# Mutating an antibody Fv against a DUF6894 protein

The site on this DUF6894 domain-containing protein from Rhizobiaceae poses a mixed chemical problem. Opposite charges sit beside nonpolar side chains and exposed backbone, so a binder must satisfy polar groups while fitting against a greasy surface. All structures and effects described here come from a prediction model, and real binding may differ.

Target sequence: MPQRYFFHIRKHNHLQLDPEGVELPSHTAALEEAVEAARELLAVKVRNGEVVNGDQFEITDEKGQIIHVLPFRSVLRLKD

Starting Fv: VH: QVQLQQSGPELEKPGASVKISCKASGYTDTNYYMNWVKQSHGKSLEWIGLIDSETGRTSYNQKFRGKATLTVDKSSSTAYMDLLSLTSEDSAVYFCARSDIGETSFAYWGSGTPVTVSS VL: DIELTQSPAIMSASPGEKVTMTCSASSSVSYVHWYQQKSGTSPKRWIYDTSNLDSGVPGRFSGSGSGNSYSLTISSVEAEDDATYYCQQTLEFPYTFGSGTKVEIK

The two are predicted to dock like this:
Amino acid sequence: MPQRYFFHIRKHNHLQLDPEGVELPSHTAALEEAVEAARELLAVKVRNGEVVNGDQFEITDEKGQIIHVLPFRSVLRLKD
Amino acid sequence: QVQLQQSGPELEKPGASVKISCKASGYTDTNYYMNWVKQSHGKSLEWIGLIDSETGRTSYNQKFRGKATLTVDKSSSTAYMDLLSLTSEDSAVYFCARSDIGETSFAYWGSGTPVTVSS
Amino acid sequence: DIELTQSPAIMSASPGEKVTMTCSASSSVSYVHWYQQKSGTSPKRWIYDTSNLDSGVPGRFSGSGSGNSYSLTISSVEAEDDATYYCQQTLEFPYTFGSGTKVEIK
């Protein structure tokens, strides 16, 4: 059942809204898309020497229900 | 630091509703999630849902859809949970718990609100 | 829903003993969190993101694991460690908790 998902970026004291959203077939597809997008955004931050901080996706459906909370750092595989 | 003070114990009849409050004190950013947790019989912990303190957007555990409603009042730094159509199965201790942006663990927990539904 | 199974449900230990409890997930998770709850009190965050001790948590506690299997270890238990410990996953909604491991200190 396709529907429109919005990939808002929650930063420290700032919400960057996704005004258009993306039509995707399921909640699972939306999460997979968010993971890939988070990896791409972190790659840019790493390339630019920027701090990988506490940014996250707050993914909502068309009704404004939160479907996922995905911290960007949660898509990294880091071990001491 | 951040402290979460919950409203006091509730004794209610079946079919009633109750509104539980969770007031944050100390320095508090407006950018966090307030989670709500049910603890039955002093053991089981069940996540009810969360509310974004900035936007008021919510997510509910499907088990609690229609039972629980979450709201926030940003001006008073207070989150609320309404429990509707109470039954004896709703008798439990209810906690609010805060998770900050970028973290999903519950860093701060409220004192808990016991709710008892008598027959 | 991701189910978390904690083992053992109850354990007894004498001061100075090493104890280990486990948290097993029904599907792979990236990390778990641990909470300590003493009788009549609220849970407290104890260990987050699998292995990070919260502020004020004694160094005798440690957390480890990956995928489906996580553990909390107390290297040398003390009387104040008498509590129930819960694991939690927050990979996906609904967030879920394990049923707890009650540690009783003799």
């Amino acid at each position: 059942m396709p529907q429109r998902y919005f990939f808002h970026i929650r930063k420290h004291n700032h919400l960057q809204l996704d005004p258009e959203g993306v039509e995707l077939p399921s909640h699972t597809a939306a999460l997979e898309e968010a993971v890939e997008a988070a990896r791409e955004l972190l790659a840019v931050k790493v390339r630019n020497g920027e701090v990988v901080n506490g940014d996250q996706f707050e993914i909502t459906d068309e009704k404004g229900q939160i479907i996922h909370v995905l911290p960007f750092r949660s898509v990294l595989r880091l071990k001491d | 630091q951040v402290q979460l003070q919950q409203s006091g114990p509730e004794l209610e009849k079946p079919g009633a509703s109750v509104k539980i409050s969770c007031k944050a004190s100390g320095y508090t950013d407006t950018n966090y999630y307030m989670n709500w947790v049910k603890q039955s019989h002093g053991k089981s912990l069940e996540w009810i849902g969360l509310i974004d303190s900035e936007t008021g957007r919510t997510s509910y555990n499907q088990k609690f859809r229609g039972k629980a409603t979450l709201t926030v009042d940003k001006s008073s730094s207070t989150a609320y949970m309404d429990l509707l159509s109470l039954t004896s199965e709703d008798s439990a201790v209810y906690f609010c718990a805060r998770s900050d942006i970028g973290e999903t663990s519950f860093a701060y927990w409220g004192s808990g609100t016991p709710v008892t539904v008598s027959s | 829903d991701i189910e978390l199974t904690q083992s053992p449900a109850i354990m007894s230990a004498s001061p100075g003993e090493k104890v280990t409890m486990t948290c097993s997930a029904s599907s792979s998770v990236s990390y778990v969190h641990w909470y300590q709850q003493k009788s009549g009190t609220s849970p407290k965050r104890w260990i987050y993101d699998t292995s990070n001790l919260d502020s004020g948590v004694p160094g005798r506690f440690s957390g480890s694991g990956s995928g489906n299997s996580y553990s909390l270890t107390i290297s040398s238990v003390e009387a104040e460690d008498d509590a129930t410990y819960y694991c939690q996953q927050t990979l996906e909604f609904p967030y879920t908790f394990g049923s707890g491991t009650k540690v009783e200190i003799k």

Numbering is sequential along each chain. HC and LC mark the antibody's heavy and light chains, and unprefixed residues are the target's. Each mutant is made from, and compared with, the best design so far, called the reference.

Initially, HC Tyr33 hydrogen-bonds to Gln56 and Glu58, CDR-H2 pairs backbones with Ile66, and HC Ile101 lies against Arg10 and Gln56.

## HC D29N

This mutation is predicted to be neutral. Aspartate and asparagine alike only graze His12 from CDR-H1, so the charge probably has little to do here. The starting design remains the reference.

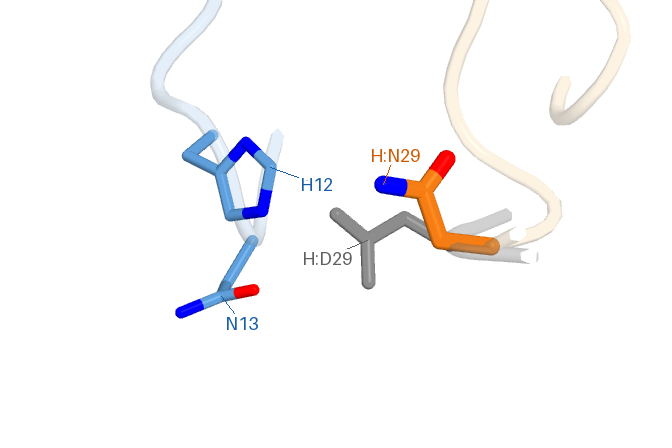
HC D29N near His12 and Asn13, with the old side chain gray, the new one orange and target residues blue. Here and below, any dashes link polar atoms that lie close in one sampled model; only those that persist from model to model count as bonds in the text.

## HC D52A + LC S30L + LC L91Y

The predicted effect is positive, and this mutant becomes the reference. HC Asp52 forms a salt bridge with Arg10 but sits close to the like-charged Glu58. Alanine removes that conflict, and HC Glu54 takes over the bridge. LC Leu30 now meets Val75, and LC Tyr91 covers Leu31 and Val35, helical residues that their predecessors do not reach. Charge relief and new hydrophobic contact could both contribute.

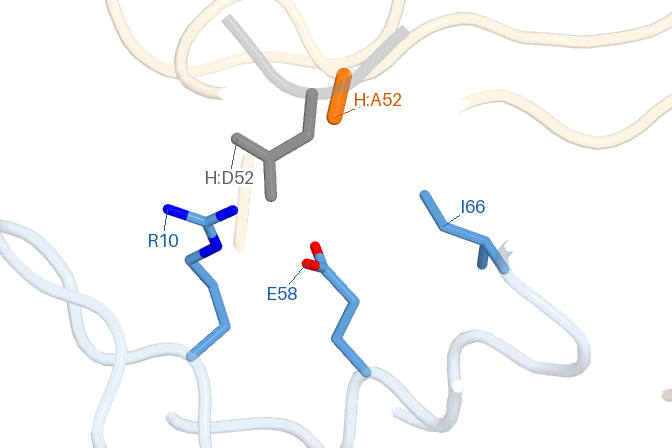
HC D52A with Arg10, Glu58 and Ile66.

## HC I101G + LC Y91N

Together these are predicted to diminish binding. Glycine gives up the isoleucine's packing on Arg10 and Gln56, while asparagine leaves Leu31 and Val35. HC Tyr33 trades its bond to Gln56 for one to Arg10, and LC Leu30 loses Val75. Lost packing is the likely cost, though either site could be responsible.

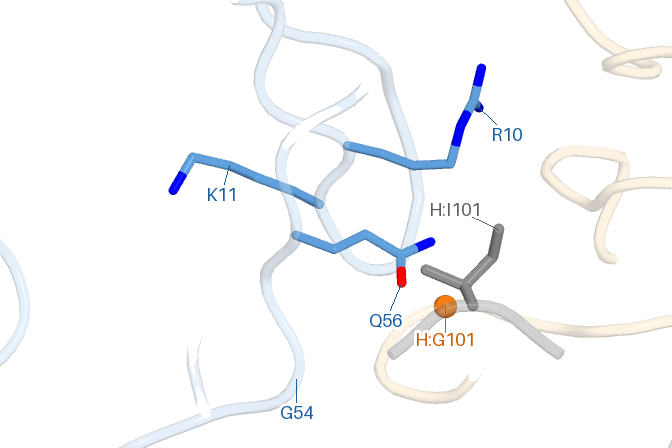
HC I101G with Arg10, Gly54 and Gln56.

## LC F93Y

This mutation is predicted to be strongly deleterious. Both rings rest against Ile66, Ile67 and His68, so the contacts do not explain the drop. Possibly the added hydroxyl finds neither room nor a partner.

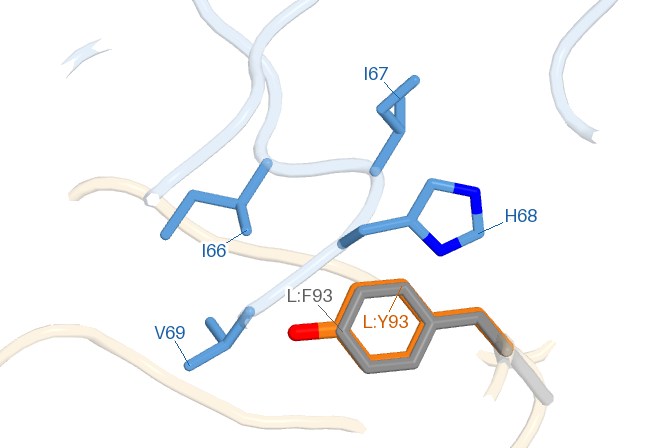
LC F93Y beside Ile66, Ile67 and His68.

## LC Y91P

The predicted effect is negative. Proline touches Leu70 instead of Leu31 and Val35, and LC Leu30 again comes away from Val75. This single mutation suggests that the tyrosine's reach to the helix matters, although proline may also reshape CDR-L3.

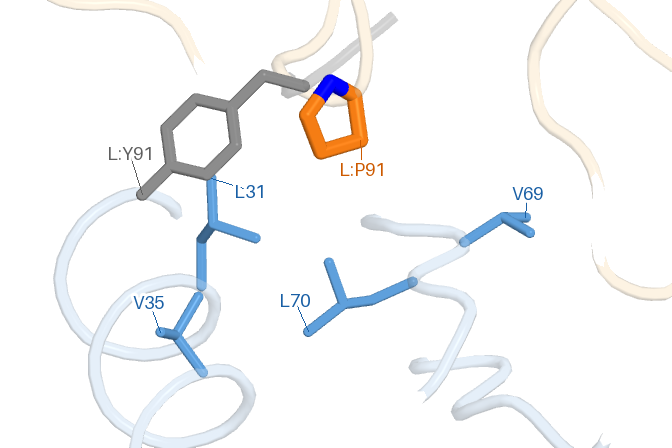
LC Y91P with Leu31, Val35 and Leu70.

## HC N31D

No real change in binding is predicted. The asparagine hydrogen-bonds to Arg10 and the His12 backbone. Aspartate instead makes a salt bridge with Arg10, while HC Glu54 loses its own, so one carboxylate seems simply to replace another. The reference stands.

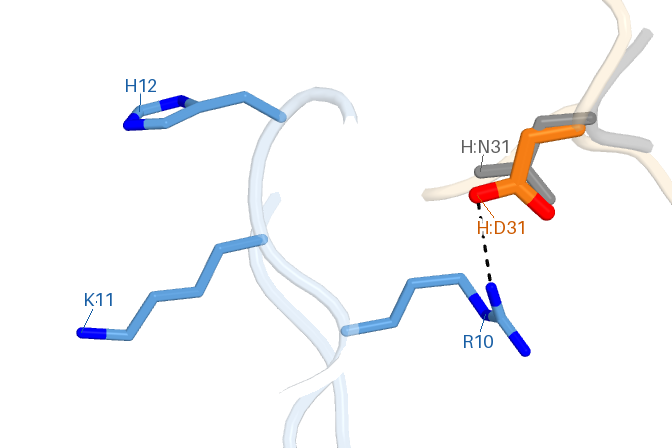
HC N31D near Arg10 and His12.

## HC G102F + LC L30G

This pair is predicted to diminish binding sharply. HC Phe102 leans on Gly54 but lacks the glycine's backbone hydrogen bond to Gln56, and HC Tyr33 and HC Ile101 also lose their hold on that glutamine. LC Gly30 has no side chain to offer Val75. Both losses plausibly count.

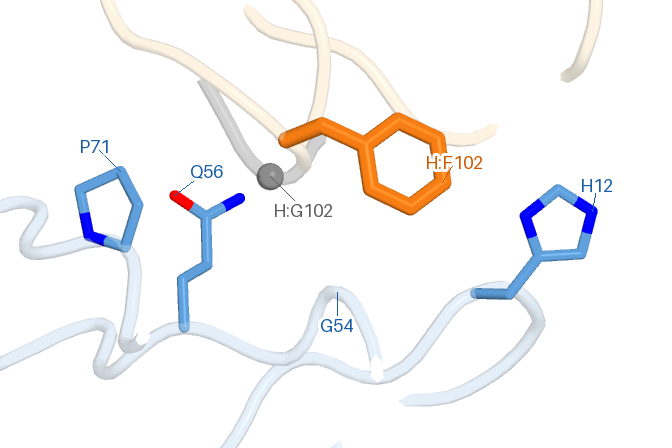
HC G102F with Gly54, Gln56 and Pro71.

## HC R57Q

The mutation is predicted to be neutral and is not kept. Arginine lies across Thr60 and Ile66. Glutamine keeps Ile66 and exchanges Thr60 for Gly64, bonding to its backbone, which looks like an even trade.

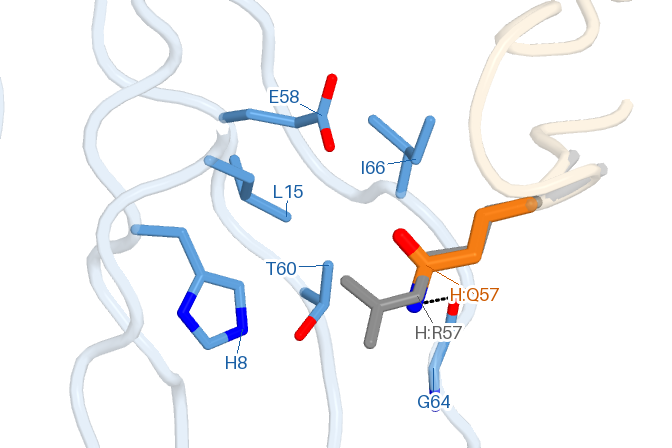
HC R57Q with Thr60, Gly64 and Ile66.

## LC L30W + LC Y91F + LC F93I

Predicted binding stays about level, leaving the reference in place. LC Trp30 spreads beyond Val75 to Val35, Ser74 and Arg77, but LC Tyr31 loses Ser74. LC Phe91 keeps Leu31, lets go of Val35 and bonds through its backbone to His68, while LC Ile93 packs only against Ile67. Gains and losses may cancel.

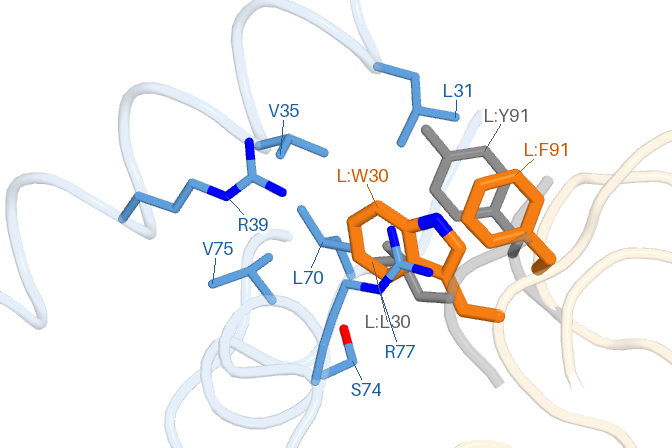
LC L30W + LC Y91F with Leu31, Val35, Ser74, Val75 and Arg77.

## LC F93I

Alone, this mutation is predicted to be beneficial, and it gives the new reference. Isoleucine only brushes Ile66, Ile67 and His68, where the ring presses against them, and HC Thr104 gains contact with Val69. Given the tyrosine result, I read this as a tight spot where less bulk lets the Fv settle. It also implies that LC L30W + LC Y91F together offset the benefit in the previous mutant.

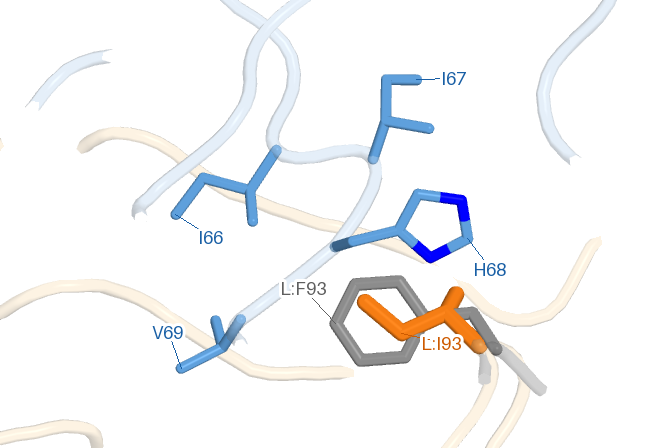
LC F93I beside Ile66, Ile67, His68 and Val69.

## HC T58G

The predicted effect is negligible, and threonine stays. Either residue makes the same main-chain hydrogen bond with Ile66, an interaction that needs no side chain.

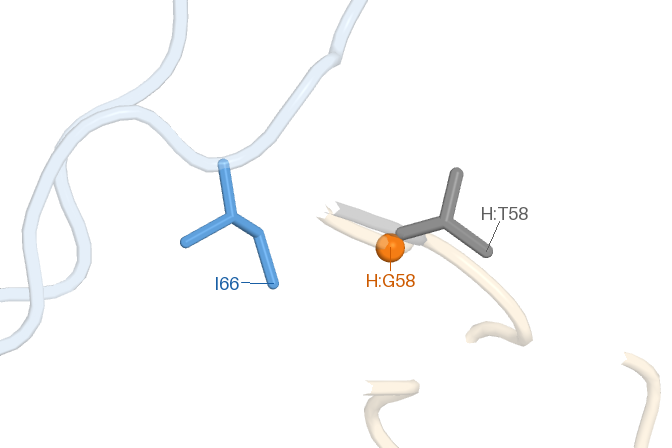
HC T58G beside Ile66.

## HC N31T + LC Y91D + LC Y95N

The predicted effect is strongly negative. HC Thr31 bonds to Asn13 instead of Arg10 and His12, and LC Asn95 loses the tyrosine's light touch on Val69. LC Asp91 makes a backbone bond to His68 but abandons Leu31 and Val35, while LC Leu30 loses Val75. A carboxylate is a poor match for that nonpolar patch, though it cannot be singled out.

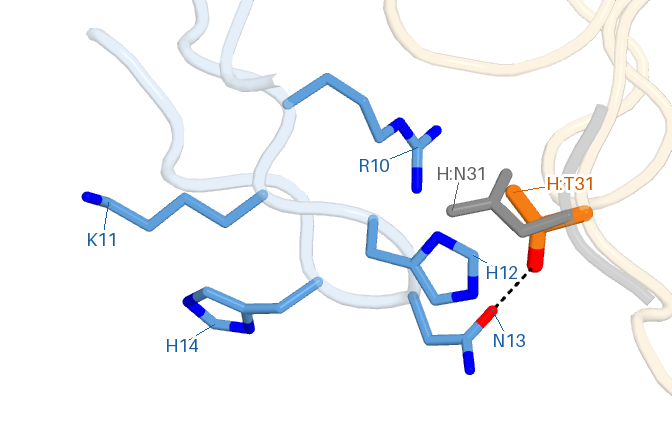
HC N31T with Arg10, His12 and Asn13.

## HC R57I + HC G102D

This combination is predicted to be highly deleterious. HC Ile57 retains Ile66 but not Thr60. HC Asp102 keeps the backbone bond to Gln56, contacts Gly54 and adds a salt bridge with Arg73. The contacts look too favorable to explain the result; burying a charge or straining the loop are possible hidden costs.

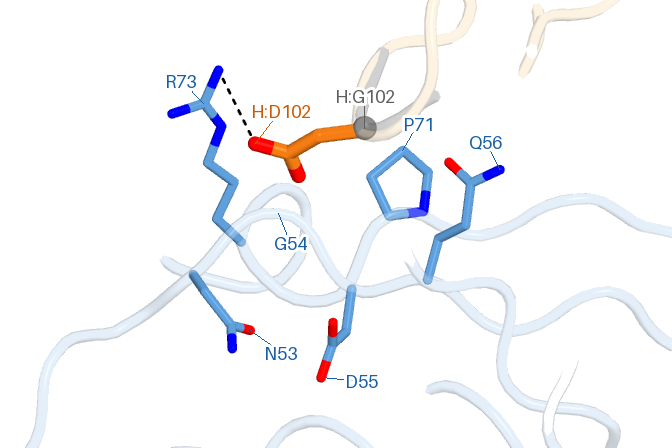
HC G102D with Gly54, Gln56 and Arg73.

## HC A52S

Serine is predicted to be neutral here, and alanine is retained. Both make only glancing contact around Arg10 and Ile66, although the framework residue HC Arg65 loses its hydrogen bond to Gln65. Either small, uncharged residue seems acceptable near Glu58.

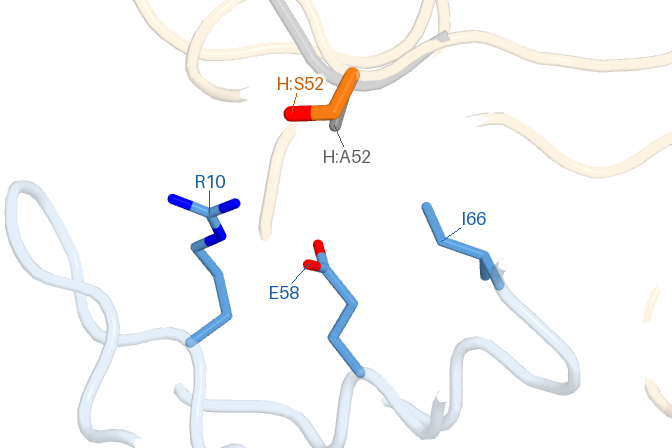
HC A52S with Arg10, Glu58 and Ile66.

## HC G102D + LC Y91F

These mutations are predicted to diminish binding. LC Phe91 preserves the packing on Leu31 and Val35 and adds Leu70. This time HC Asp102 rests on Gly54 with neither the Gln56 bond nor the Arg73 bridge. Suspicion falls on the aspartate, common to two unfavorable mutants, but the missing tyrosine hydroxyl could matter too.

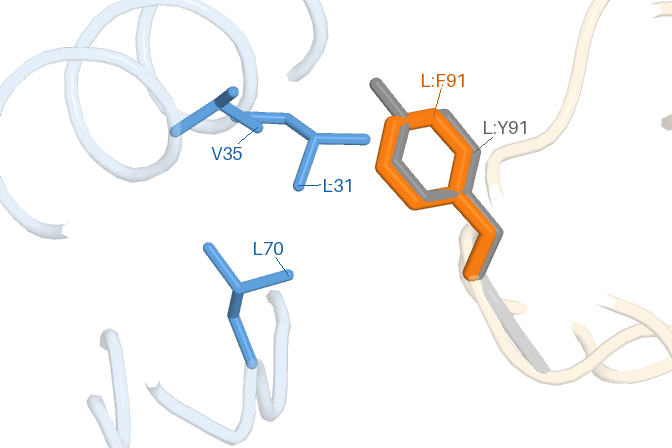
LC Y91F with Leu31, Val35 and Leu70.

## HC D29E + HC G102P

The pair is predicted to be neutral and is not carried forward. Neither acid at HC 29 holds a lasting contact. HC Pro102 loses the Gln56 bond but nestles against Gly54 and Arg73, and LC Tyr91 gains Leu70, which may compensate. Glycine and its hydrogen bond therefore appear replaceable.

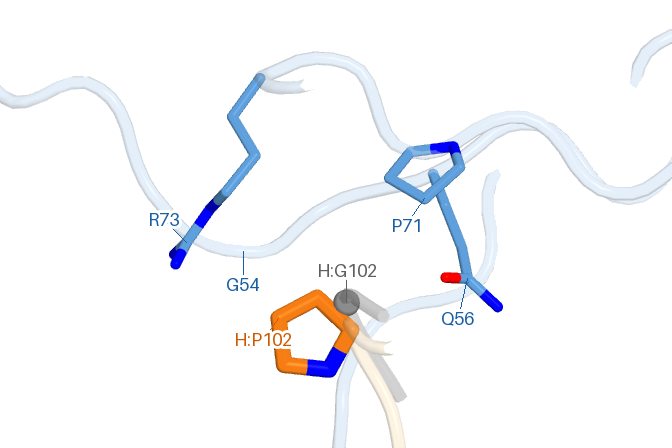
HC G102P with Gly54, Gln56 and Arg73.

## HC N31P + HC E54D

This mutant is predicted to boost binding and becomes the reference. Proline surrenders the hydrogen bonds to Arg10 and His12, merely skimming Arg10 and Asn13. The shorter HC Asp54 keeps the Arg10 salt bridge, and HC Arg57 gains one with Glu58, while the HC Arg65 bond to Gln65 goes. Better charge pairing or a stiffer CDR-H1 could explain the gain, but neither mutation is tested alone.

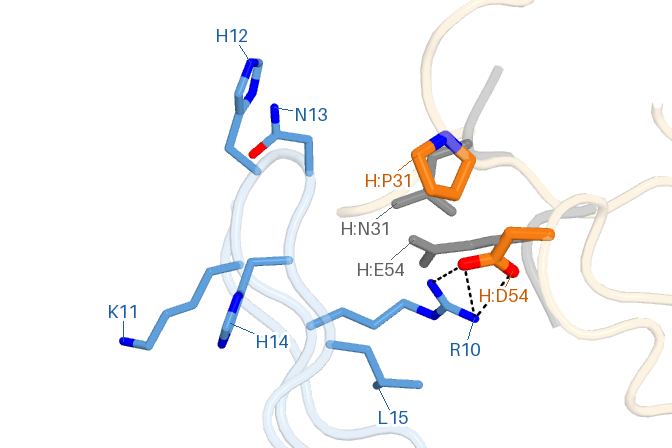
HC N31P + HC E54D with Arg10, His12 and Asn13.

## HC T58W + HC G102W + HC T104F

The predicted effect is markedly negative. HC Trp58 keeps the backbone pairing with Ile66 and adds contact with Gln65, and HC Phe104 meets Val69 and Pro71 just as threonine does. HC Trp102 switches its backbone bond from Gln56 to Arg73, and HC Ile101 loses its packing on Gln56. The combined bulk probably disturbs the fit of CDR-H3.

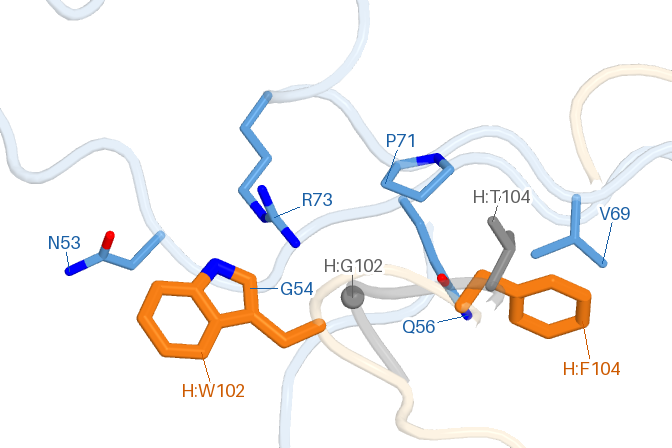
HC G102W + HC T104F with Gln56, Val69, Pro71 and Arg73.

## The resulting Fv

The best design carries HC N31P + HC D52A + HC E54D + LC S30L + LC L91Y + LC F93I. It is predicted to bind far better than the start, with a confidently modelled interface.

Final Fv: VH: QVQLQQSGPELEKPGASVKISCKASGYTDTPYYMNWVKQSHGKSLEWIGLIASDTGRTSYNQKFRGKATLTVDKSSSTAYMDLLSLTSEDSAVYFCARSDIGETSFAYWGSGTPVTVSS VL: DIELTQSPAIMSASPGEKVTMTCSASSSVLYVHWYQQKSGTSPKRWIYDTSNLDSGVPGRFSGSGSGNSYSLTISSVEAEDDATYYCQQTYEIPYTFGSGTKVEIK

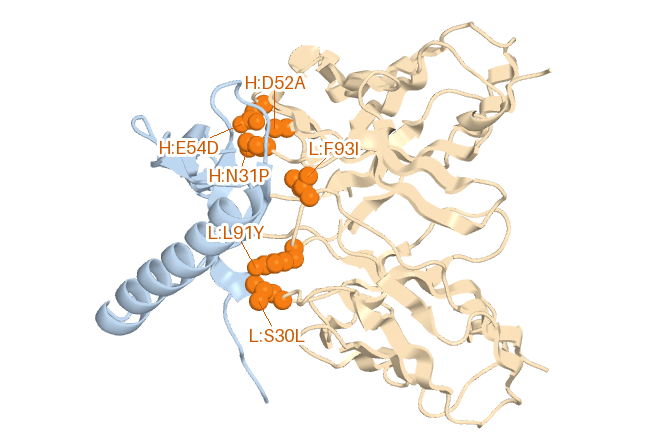
The final complex, with the target pale blue, the binder pale orange and side chains that differ from the start as orange spheres.

## What this target wants

On the polar side, the predictions favor an acid at HC 54 for Arg10 and a small, uncharged residue at HC 52, near Glu58. HC Arg57 pairs with Glu58 in the final model, although glutamine does as well in an earlier background. Proline suits HC 31 alongside HC Asp54. HC Tyr33, never mutated, bonds to Gln56 and Glu58, with HC Ile101 and HC Gly102 also gathered around Gln56. HC Thr58 holds Ile66 through its backbone, supported by HC Ser59, and HC Thr104 covers Val69 and Pro71.

On the nonpolar side, the models favor leucine at LC 30 against Val75, tyrosine at LC 91 against Leu31 and Val35, and isoleucine rather than an aromatic ring at LC 93.

They argue against tyrosine at LC 93 and proline at LC 91. Polar replacements at LC 91, glycine at HC 101 or LC 30, and aromatic or acidic residues at HC 102 also look best avoided, though that evidence comes only from combined mutations.